Binder swaps against LptC

The target was the LPS export ABC transporter periplasmic protein LptC from a Cloacimonadota bacterium.

Target sequence: MKKVFLLILLLFSIIYCQRDQESKKKDEITLAPREGAEQFVLVDTKGNKKNWVLKAERANNYDDSIKIYDVIVEFYDSKGIYNSTLTSDSGVVYSVSGDMSATGHVKVTSKDSTILKTDYLDWNNKRKKIVTEDFVEITKKHSIITGKGMESDPNLEHIEIKKDFHAISRDIKED

Starting binder sequence: MPRPYSFVAVRNEDDDDGDFIWINLEEVIKEVKEKNPGLSAEKIKGIILGFVDNYDDDDDDDLLTQLMILLESLSQ

Predicted structure:
Amino acid sequence: MKKVFLLILLLFSIIYCQRDQESKKKDEITLAPREGAEQFVLVDTKGNKKNWVLKAERANNYDDSIKIYDVIVEFYDSKGIYNSTLTSDSGVVYSVSGDMSATGHVKVTSKDSTILKTDYLDWNNKRKKIVTEDFVEITKKHSIITGKGMESDPNLEHIEIKKDFHAISRDIKED
Amino acid sequence: MPRPYSFVAVRNEDDDDGDFIWINLEEVIKEVKEKNPGLSAEKIKGIILGFVDNYDDDDDDDLLTQLMILLESLSQ
């Protein structure tokens, strides 16, 4: 009886929250942001495994999107193992598609310590790709790569630079 | 300064409609605190977010189902 009652209460809370968001909540959320920390955690799963986890300190909701600040996104591979972390000053999440954009001091750090820096980055959720048309700097253990425009997997293993490709070899090693 | 509200949303891409299910943490924390007055809101939130961080699918149960089981256990 307690289990059934609690599940019913949780289901009512879930249903009420979704209904409220669909009906009129969008107008209240588009008002000026409230002061103080707000925490949002969005979890995308596939095959009962985490695909990505987004954490942000503030959010403003619109019809089909969420404006977020102080963005942290953790990407996982198809086996649910951690791949990389994205950080940025702000971003947008598109609720239906799971697409995202990240703006301002965008940095992606892979598990293998490859670091991507850019000003703006899109996550294409269907294709599982990160994409930008902006200048990128990619720092690897033995090289620094720059260019304009990029498409890559989120683990930065298969990076395609679209224009102005330049690479510098790094010989500095610390043992 | 109080935290005005927070939530967790979970999406399963395998579902045909593939949309986020939103869980209002402030409402959940309120319900848990009514049953467990000694737990702080910060502790309850930490338990929930820690579960999300450590989620593993060894049992074929989806994240939302496991999260609901956790929330039930906190209300005991």

All structures and changes in binding described here were predicted, and none was measured.

Trial 1 gave the binder alanine in place of Ile29, serine in place of Lys30, valine in place of Leu71 and serine in place of Glu72. Predicted binding improved, and this became the running best. Positions 29 and 30, in the first helix, made no lasting target contact either way. In the third helix, the smaller residues gave up Leu71's contact with target Leu10 and Glu72's with target Lys3 and Leu6. Binder Leu63 gained target Val43, while binder Asp14 left target Lys46. These contacts did not clearly explain the improvement.

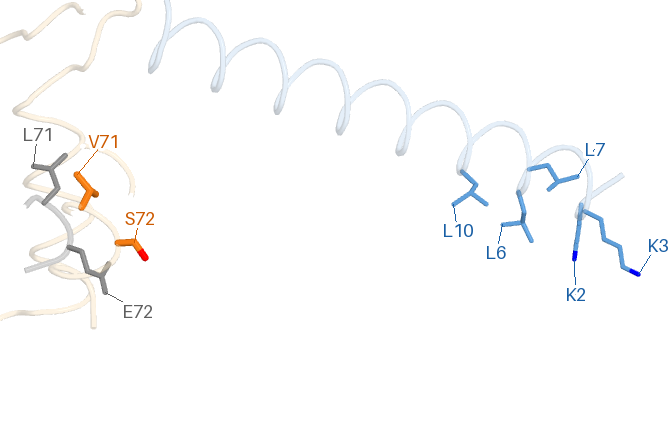
Serine in place of Glu72 and valine in place of Leu71 near target Lys3, Leu6 and Leu10, with old side chains gray, new ones orange and target residues blue. Dashes in these pictures mark polar contacts in a single prediction; the text follows the consensus of the predictions, so the two can differ.

Trial 2 put leucine in place of Phe20 and glutamate in place of Leu63. Predicted binding was greatly reduced, and the binder could not be placed reliably. From its loop, Phe20 had rested against target Leu42, Trp52 and Ser95, while Leu63 had met target Val43. A smaller side chain on one greasy patch and a charge on another could each have been costly.

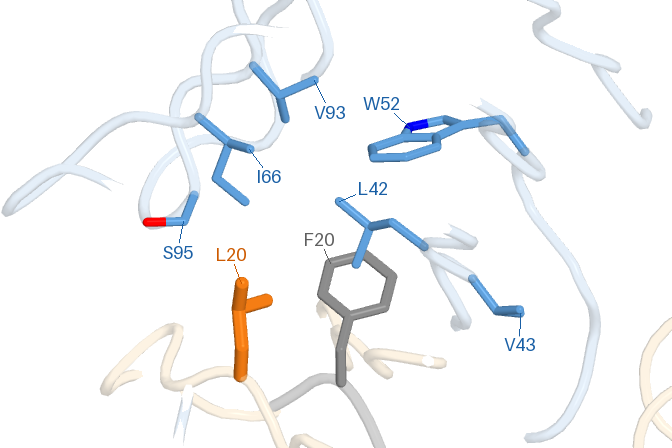
Leucine in place of Phe20, with target Leu42, Trp52, Val93 and Ser95.

Trial 3 used glutamate in place of Arg11 and alanine in place of Glu31. Predicted binding fell sharply, leaving no dependable model of the complex. Glu31 had no regular target partner, but Arg11, on the binder's first strand, had formed a salt bridge with target Asp44 and hydrogen bonds to the backbone of target Ser95, Val96 and Ser97. Reversing the charge beside these oxygen atoms was the likelier cause.

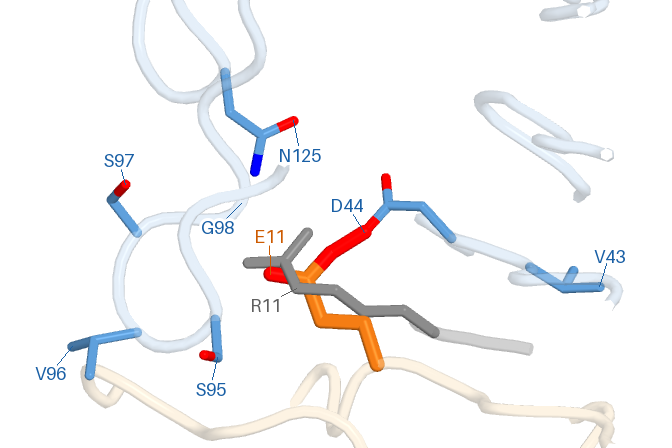
Glutamate in place of Arg11, with target Asp44 and Ser95 to Gly98.

Trial 4 combined leucine in place of Arg3, aspartate in place of Phe7, histidine in place of Glu13 and phenylalanine in place of Tyr55. Predicted binding was reduced. Leu3 lost arginine's hold on target Ala37. Asp7 kept the backbone bond to target Val41 but traded packing against target Pro33 for a like charge near target Glu38. His13 hydrogen-bonded to target Asp44 but gave up the salt bridge to target Lys128. Phe55 added contact with target Lys50, which apparently could not offset the losses.

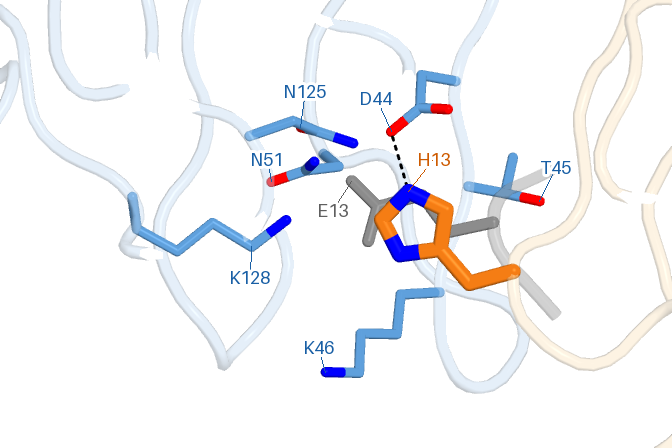
Histidine in place of Glu13, with target Asp44, Lys46, Asn125 and Lys128.

Trial 5 introduced serine in place of Arg3, proline in place of Val8, methionine in place of Glu27 and asparagine in place of Glu31. The result was reduced predicted binding. The binder sat differently, with none of the new residues in sustained target contact, even though Met27 removed a like charge near target Glu28. Proline has no backbone NH and may have disturbed the first strand, where Val8 had grazed target Val41.

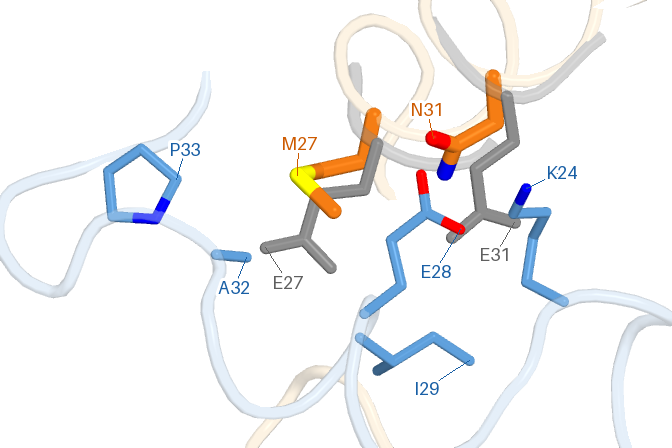
Methionine in place of Glu27 and asparagine in place of Glu31 near target Glu28 and Ile29, with the old binder overlaid on the new pose.

Trial 6 brought phenylalanine in place of Val10, arginine in place of Asp19, methionine in place of Glu27 and valine in place of Asp62. Predicted binding dropped steeply. The binder shifted, with Phe10 against target Ile8 and Val43, and Met27 against target Glu28 and Ile29. Positions 19 and 62 lost faint contacts. Binder Val52, Asp60 and Leu63 also lost their links to target Lys50, Asn48 and Val43, respectively, suggesting that the new packing displaced more useful interactions.

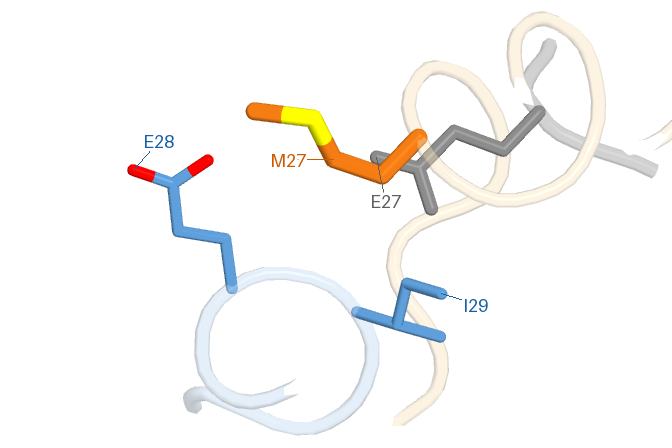
Methionine in place of Glu27, with target Glu28 and Ile29.

With methionine in place of Arg11 and aspartate in place of Glu13, trial 7 reduced predicted binding. Met11 still paired through its backbone with target Val43 and Thr45, but lost the salt bridge to target Asp44 and the bonds to target Ser95 through Ser97. The shorter Asp13 kept the salt bridge to target Lys128 but no longer bonded to target Asn51 or Asn125. Backbone pairing alone seemed unable to replace these side-chain bonds.

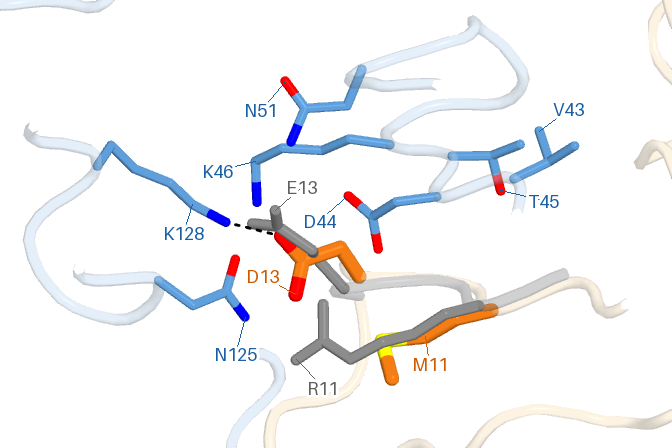
Aspartate in place of Glu13 and methionine in place of Arg11, with target Asp44, Asn51, Asn125 and Lys128.

Trial 8 placed histidine in place of Tyr5, valine in place of Ala9, glutamate in place of Arg11 and methionine in place of Glu31. A large reduction in predicted binding followed. The binder settled in another orientation, with Met31 against target Leu10. Gone were Tyr5's packing along target Gln39 to Val41 and the strand pairing of positions 9 and 11 with target Val41, Val43 and Thr45. Glu11 was again a suspect, though it had not been tried alone.

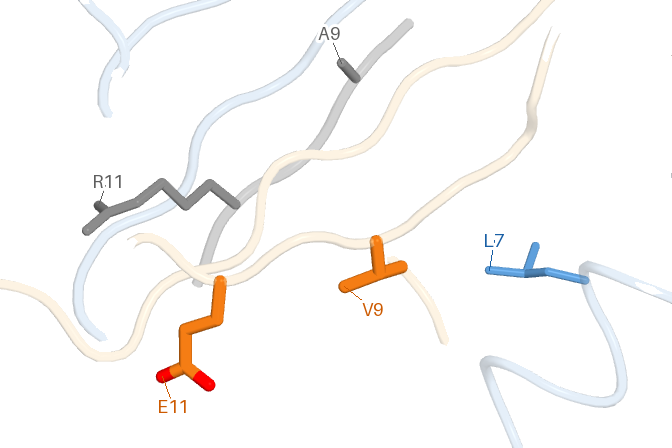
Glutamate in place of Arg11 and valine in place of Ala9, with target Leu7 and the old binder overlaid on the new pose.

Trial 9 had tryptophan in place of Val8, methionine in place of Tyr55, glutamine in place of Asp61 and asparagine in place of Asp62. Predicted binding was much reduced, and no trustworthy pose emerged. Tyr55 had leaned on target Asn48, which both aspartates only brushed, and Val8 had lightly met target Val41. Such modest contacts did not explain so large a loss, though tryptophan may have crowded the paired strands.

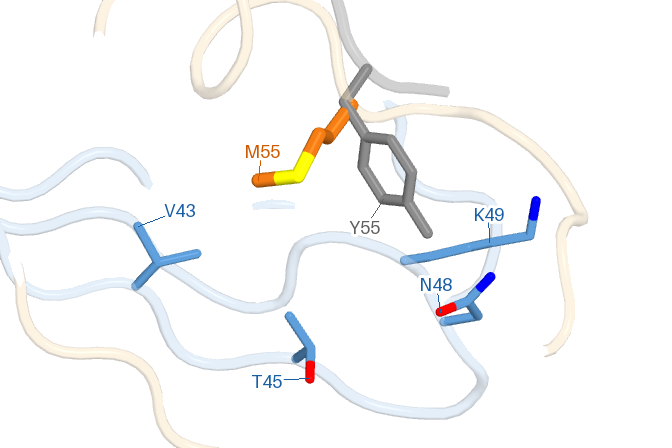
Methionine in place of Tyr55, with target Val43, Thr45, Asn48 and Lys49.

Trial 10 paired serine in place of Asp59 with phenylalanine in place of Leu63. Predicted binding improved, and both swaps entered the running best. Where leucine had met only target Val43, Phe63 lay against target Val43, Thr45 and Lys50 and made a backbone bond with target Gly47. Its broad ring plausibly covered more of their nonpolar carbons. Ser59 bonded through its backbone to target Asn48, where aspartate had no stable contact. Binder Glu13 also gained a salt bridge to target Lys46 while losing its bond to target Asn125. Neither swap was tested separately.

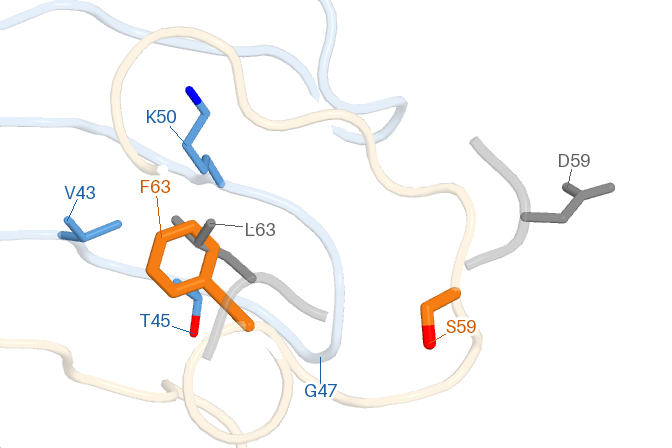
Phenylalanine in place of Leu63 and serine in place of Asp59, with target Val43, Thr45, Gly47 and Lys50.

Trial 11 tried proline in place of Arg3, glutamine in place of Phe7, aspartate in place of Ser59 and glutamate in place of Leu64. Predicted binding was reduced. Pro3 met target Gln39, Gln7 kept phenylalanine's contacts and added a hydrogen bond to target Arg58, and position 64 remained without a partner. Asp59 kept the backbone bond to target Asn48, so that bond did not require serine. The contacts left the decline unexplained.

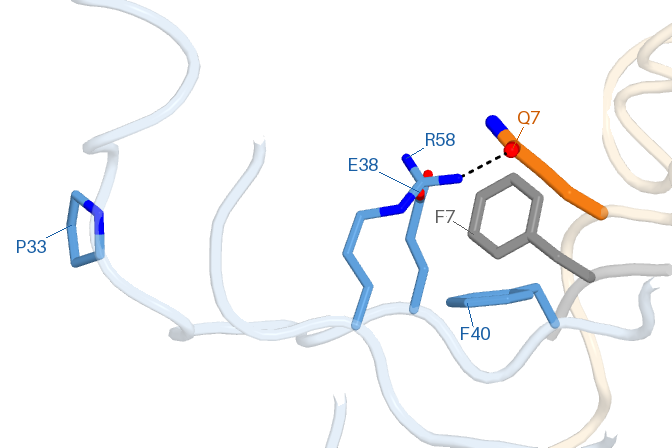
Glutamine in place of Phe7, with target Pro33, Glu38, Phe40 and Arg58.

Trial 12 carried leucine in place of Phe7, valine in place of Ala9, isoleucine in place of Val32 and arginine in place of Tyr55. Predicted binding was strongly reduced. The pose moved, with Leu7 against target Pro33 and Phe40, Val9 against target Phe40 and Leu42, and Ile32 making no lasting contact. Arg55 only skimmed target Asn48, where tyrosine had bonded to the backbone and also packed against target Lys50. Losing that ring, or crowding the strand with valine, may have outweighed the added packing.

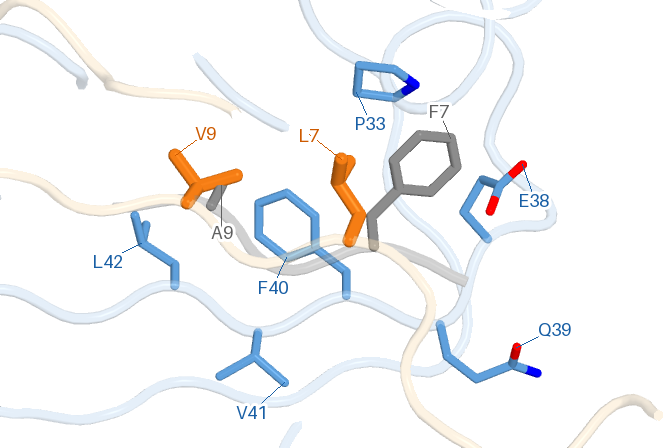
Leucine in place of Phe7 and valine in place of Ala9, with target Pro33, Phe40 and Leu42.

Trial 13 set lysine in place of Arg11, isoleucine in place of Val28, glutamate in place of Asp53 and tyrosine in place of Phe63. These conservative swaps reduced predicted binding. Tyr63 kept the ring's contacts, Glu53 kept the salt bridge to target Lys55, and Ile28 grazed target Ile29. Lys11, however, lost the salt bridge to target Asp44 and bonded only to Val96 in the target's Ser95 to Ser97 loop. Arginine's forked tip probably mattered beyond its charge.

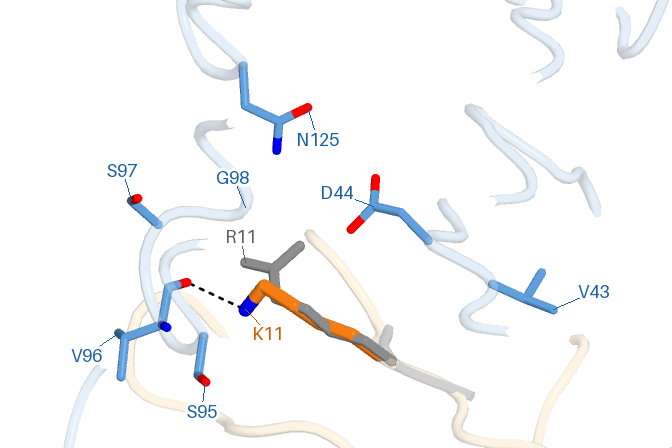
Lysine in place of Arg11, with target Asp44 and Ser95 to Gly98.

Trial 14, with asparagine in place of Ser6 and aspartate in place of Asn12, left predicted binding essentially unchanged. Position 6 still paired with the backbone of target Gln39, and position 12 still bonded to that of target Gly47. Both sites seemed tolerant of similar polar residues, and the running best stood.

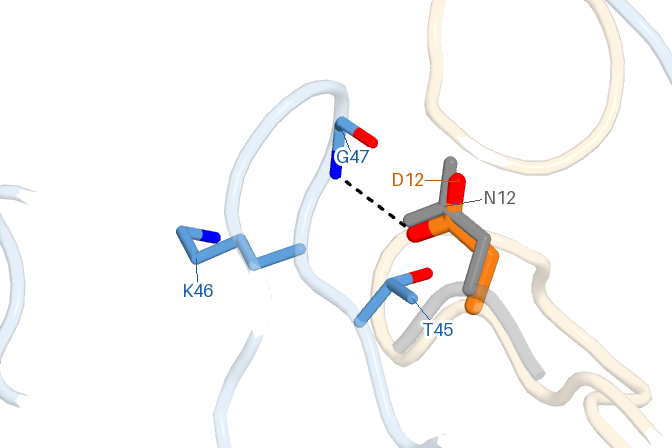
Aspartate in place of Asn12, with target Thr45, Lys46 and Gly47.

Trial 15 joined leucine in place of Phe20 with asparagine in place of Leu64. Predicted binding was reduced. Leu20 still touched target Leu42 and Ser95 but fell short of target Trp52 and Val93, suggesting that this patch suited the larger ring. Position 64 had no regular target contact either way. Binder Tyr5 also came away from target Gln39 to Val41.

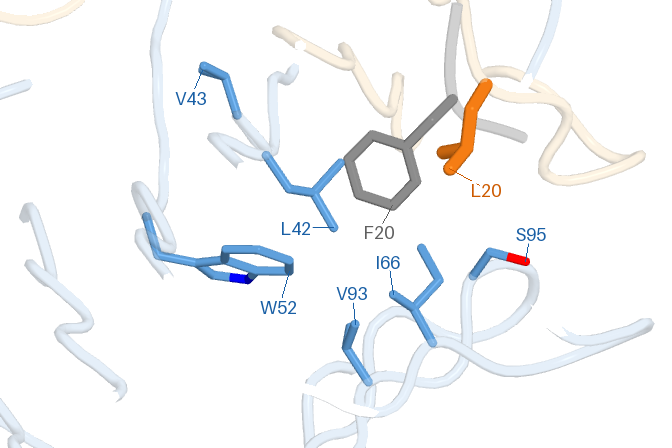
Leucine in place of Phe20, with target Leu42, Trp52, Val93 and Ser95.

Trial 16 took histidine in place of Tyr5, arginine in place of Lys35, leucine in place of Asp53 and arginine in place of Leu64. Predicted binding was greatly reduced. His5 exchanged tyrosine's packing against target Gln39, Phe40, Val41 and Lys55 for a backbone bond to target Glu38. Leu53 bonded through its backbone to target Lys50 but lost the salt bridge to target Lys55. Neither arginine engaged the target, so the losses around target Lys55 were a plausible cause.

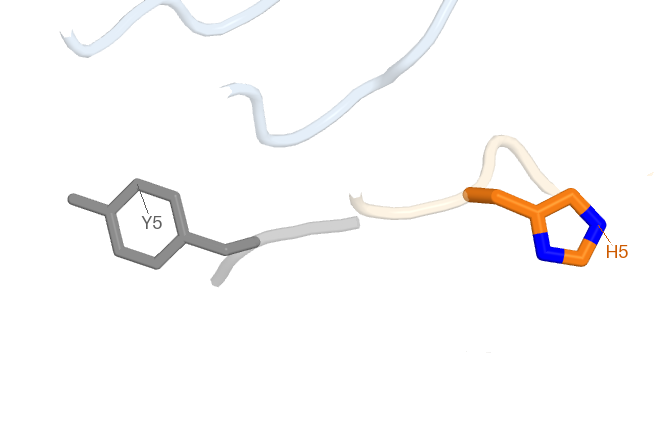
Histidine in place of Tyr5, with the old binder overlaid on the new pose and no target residue near enough to draw.

The best design overall came from trial 10 and carried Ala29, Ser30, Ser59, Phe63, Val71 and Ser72. Its predicted binding was greatly improved over the start, and its interface was modelled with confidence.

Final binder sequence: MPRPYSFVAVRNEDDDDGDFIWINLEEVASEVKEKNPGLSAEKIKGIILGFVDNYDDDSDDDFLTQLMILVSSLSQ

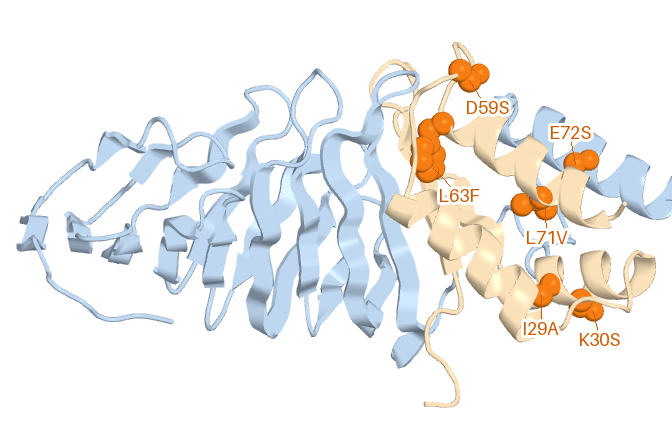
The whole final complex, with the target pale blue, the binder pale orange and side chains differing from the start as orange spheres.

The predictions favored a binder that paired backbone to backbone with target Gln39 to Thr45, through binder positions 6, 7, 9, 11 and 13. Arginine suited position 11, linking target Asp44 to the Ser95 to Ser97 loop, and glutamate suited position 13, between target Lys46 and Lys128. Binder Asp53 and Asp57 met target Lys55 and Lys49. Aromatic rings supplied much of the packing: binder Tyr5 along the target strand, Phe20 on target Leu42 and Trp52, Tyr55 on target Asn48 and Lys50, and Phe63 on target Val43, Thr45 and Lys50. Binder Trp22, never varied, covered target Phe40, Leu42 and Ile66.

The predictions weighed against replacing Arg11, especially with an acid, shrinking Phe20, removing the rings at positions 5, 7 or 55, and putting a charge at 63. They also disfavored designs with proline or bulkier residues at positions 8 to 10. Because swaps always came in groups, each of these preferences remained an inference.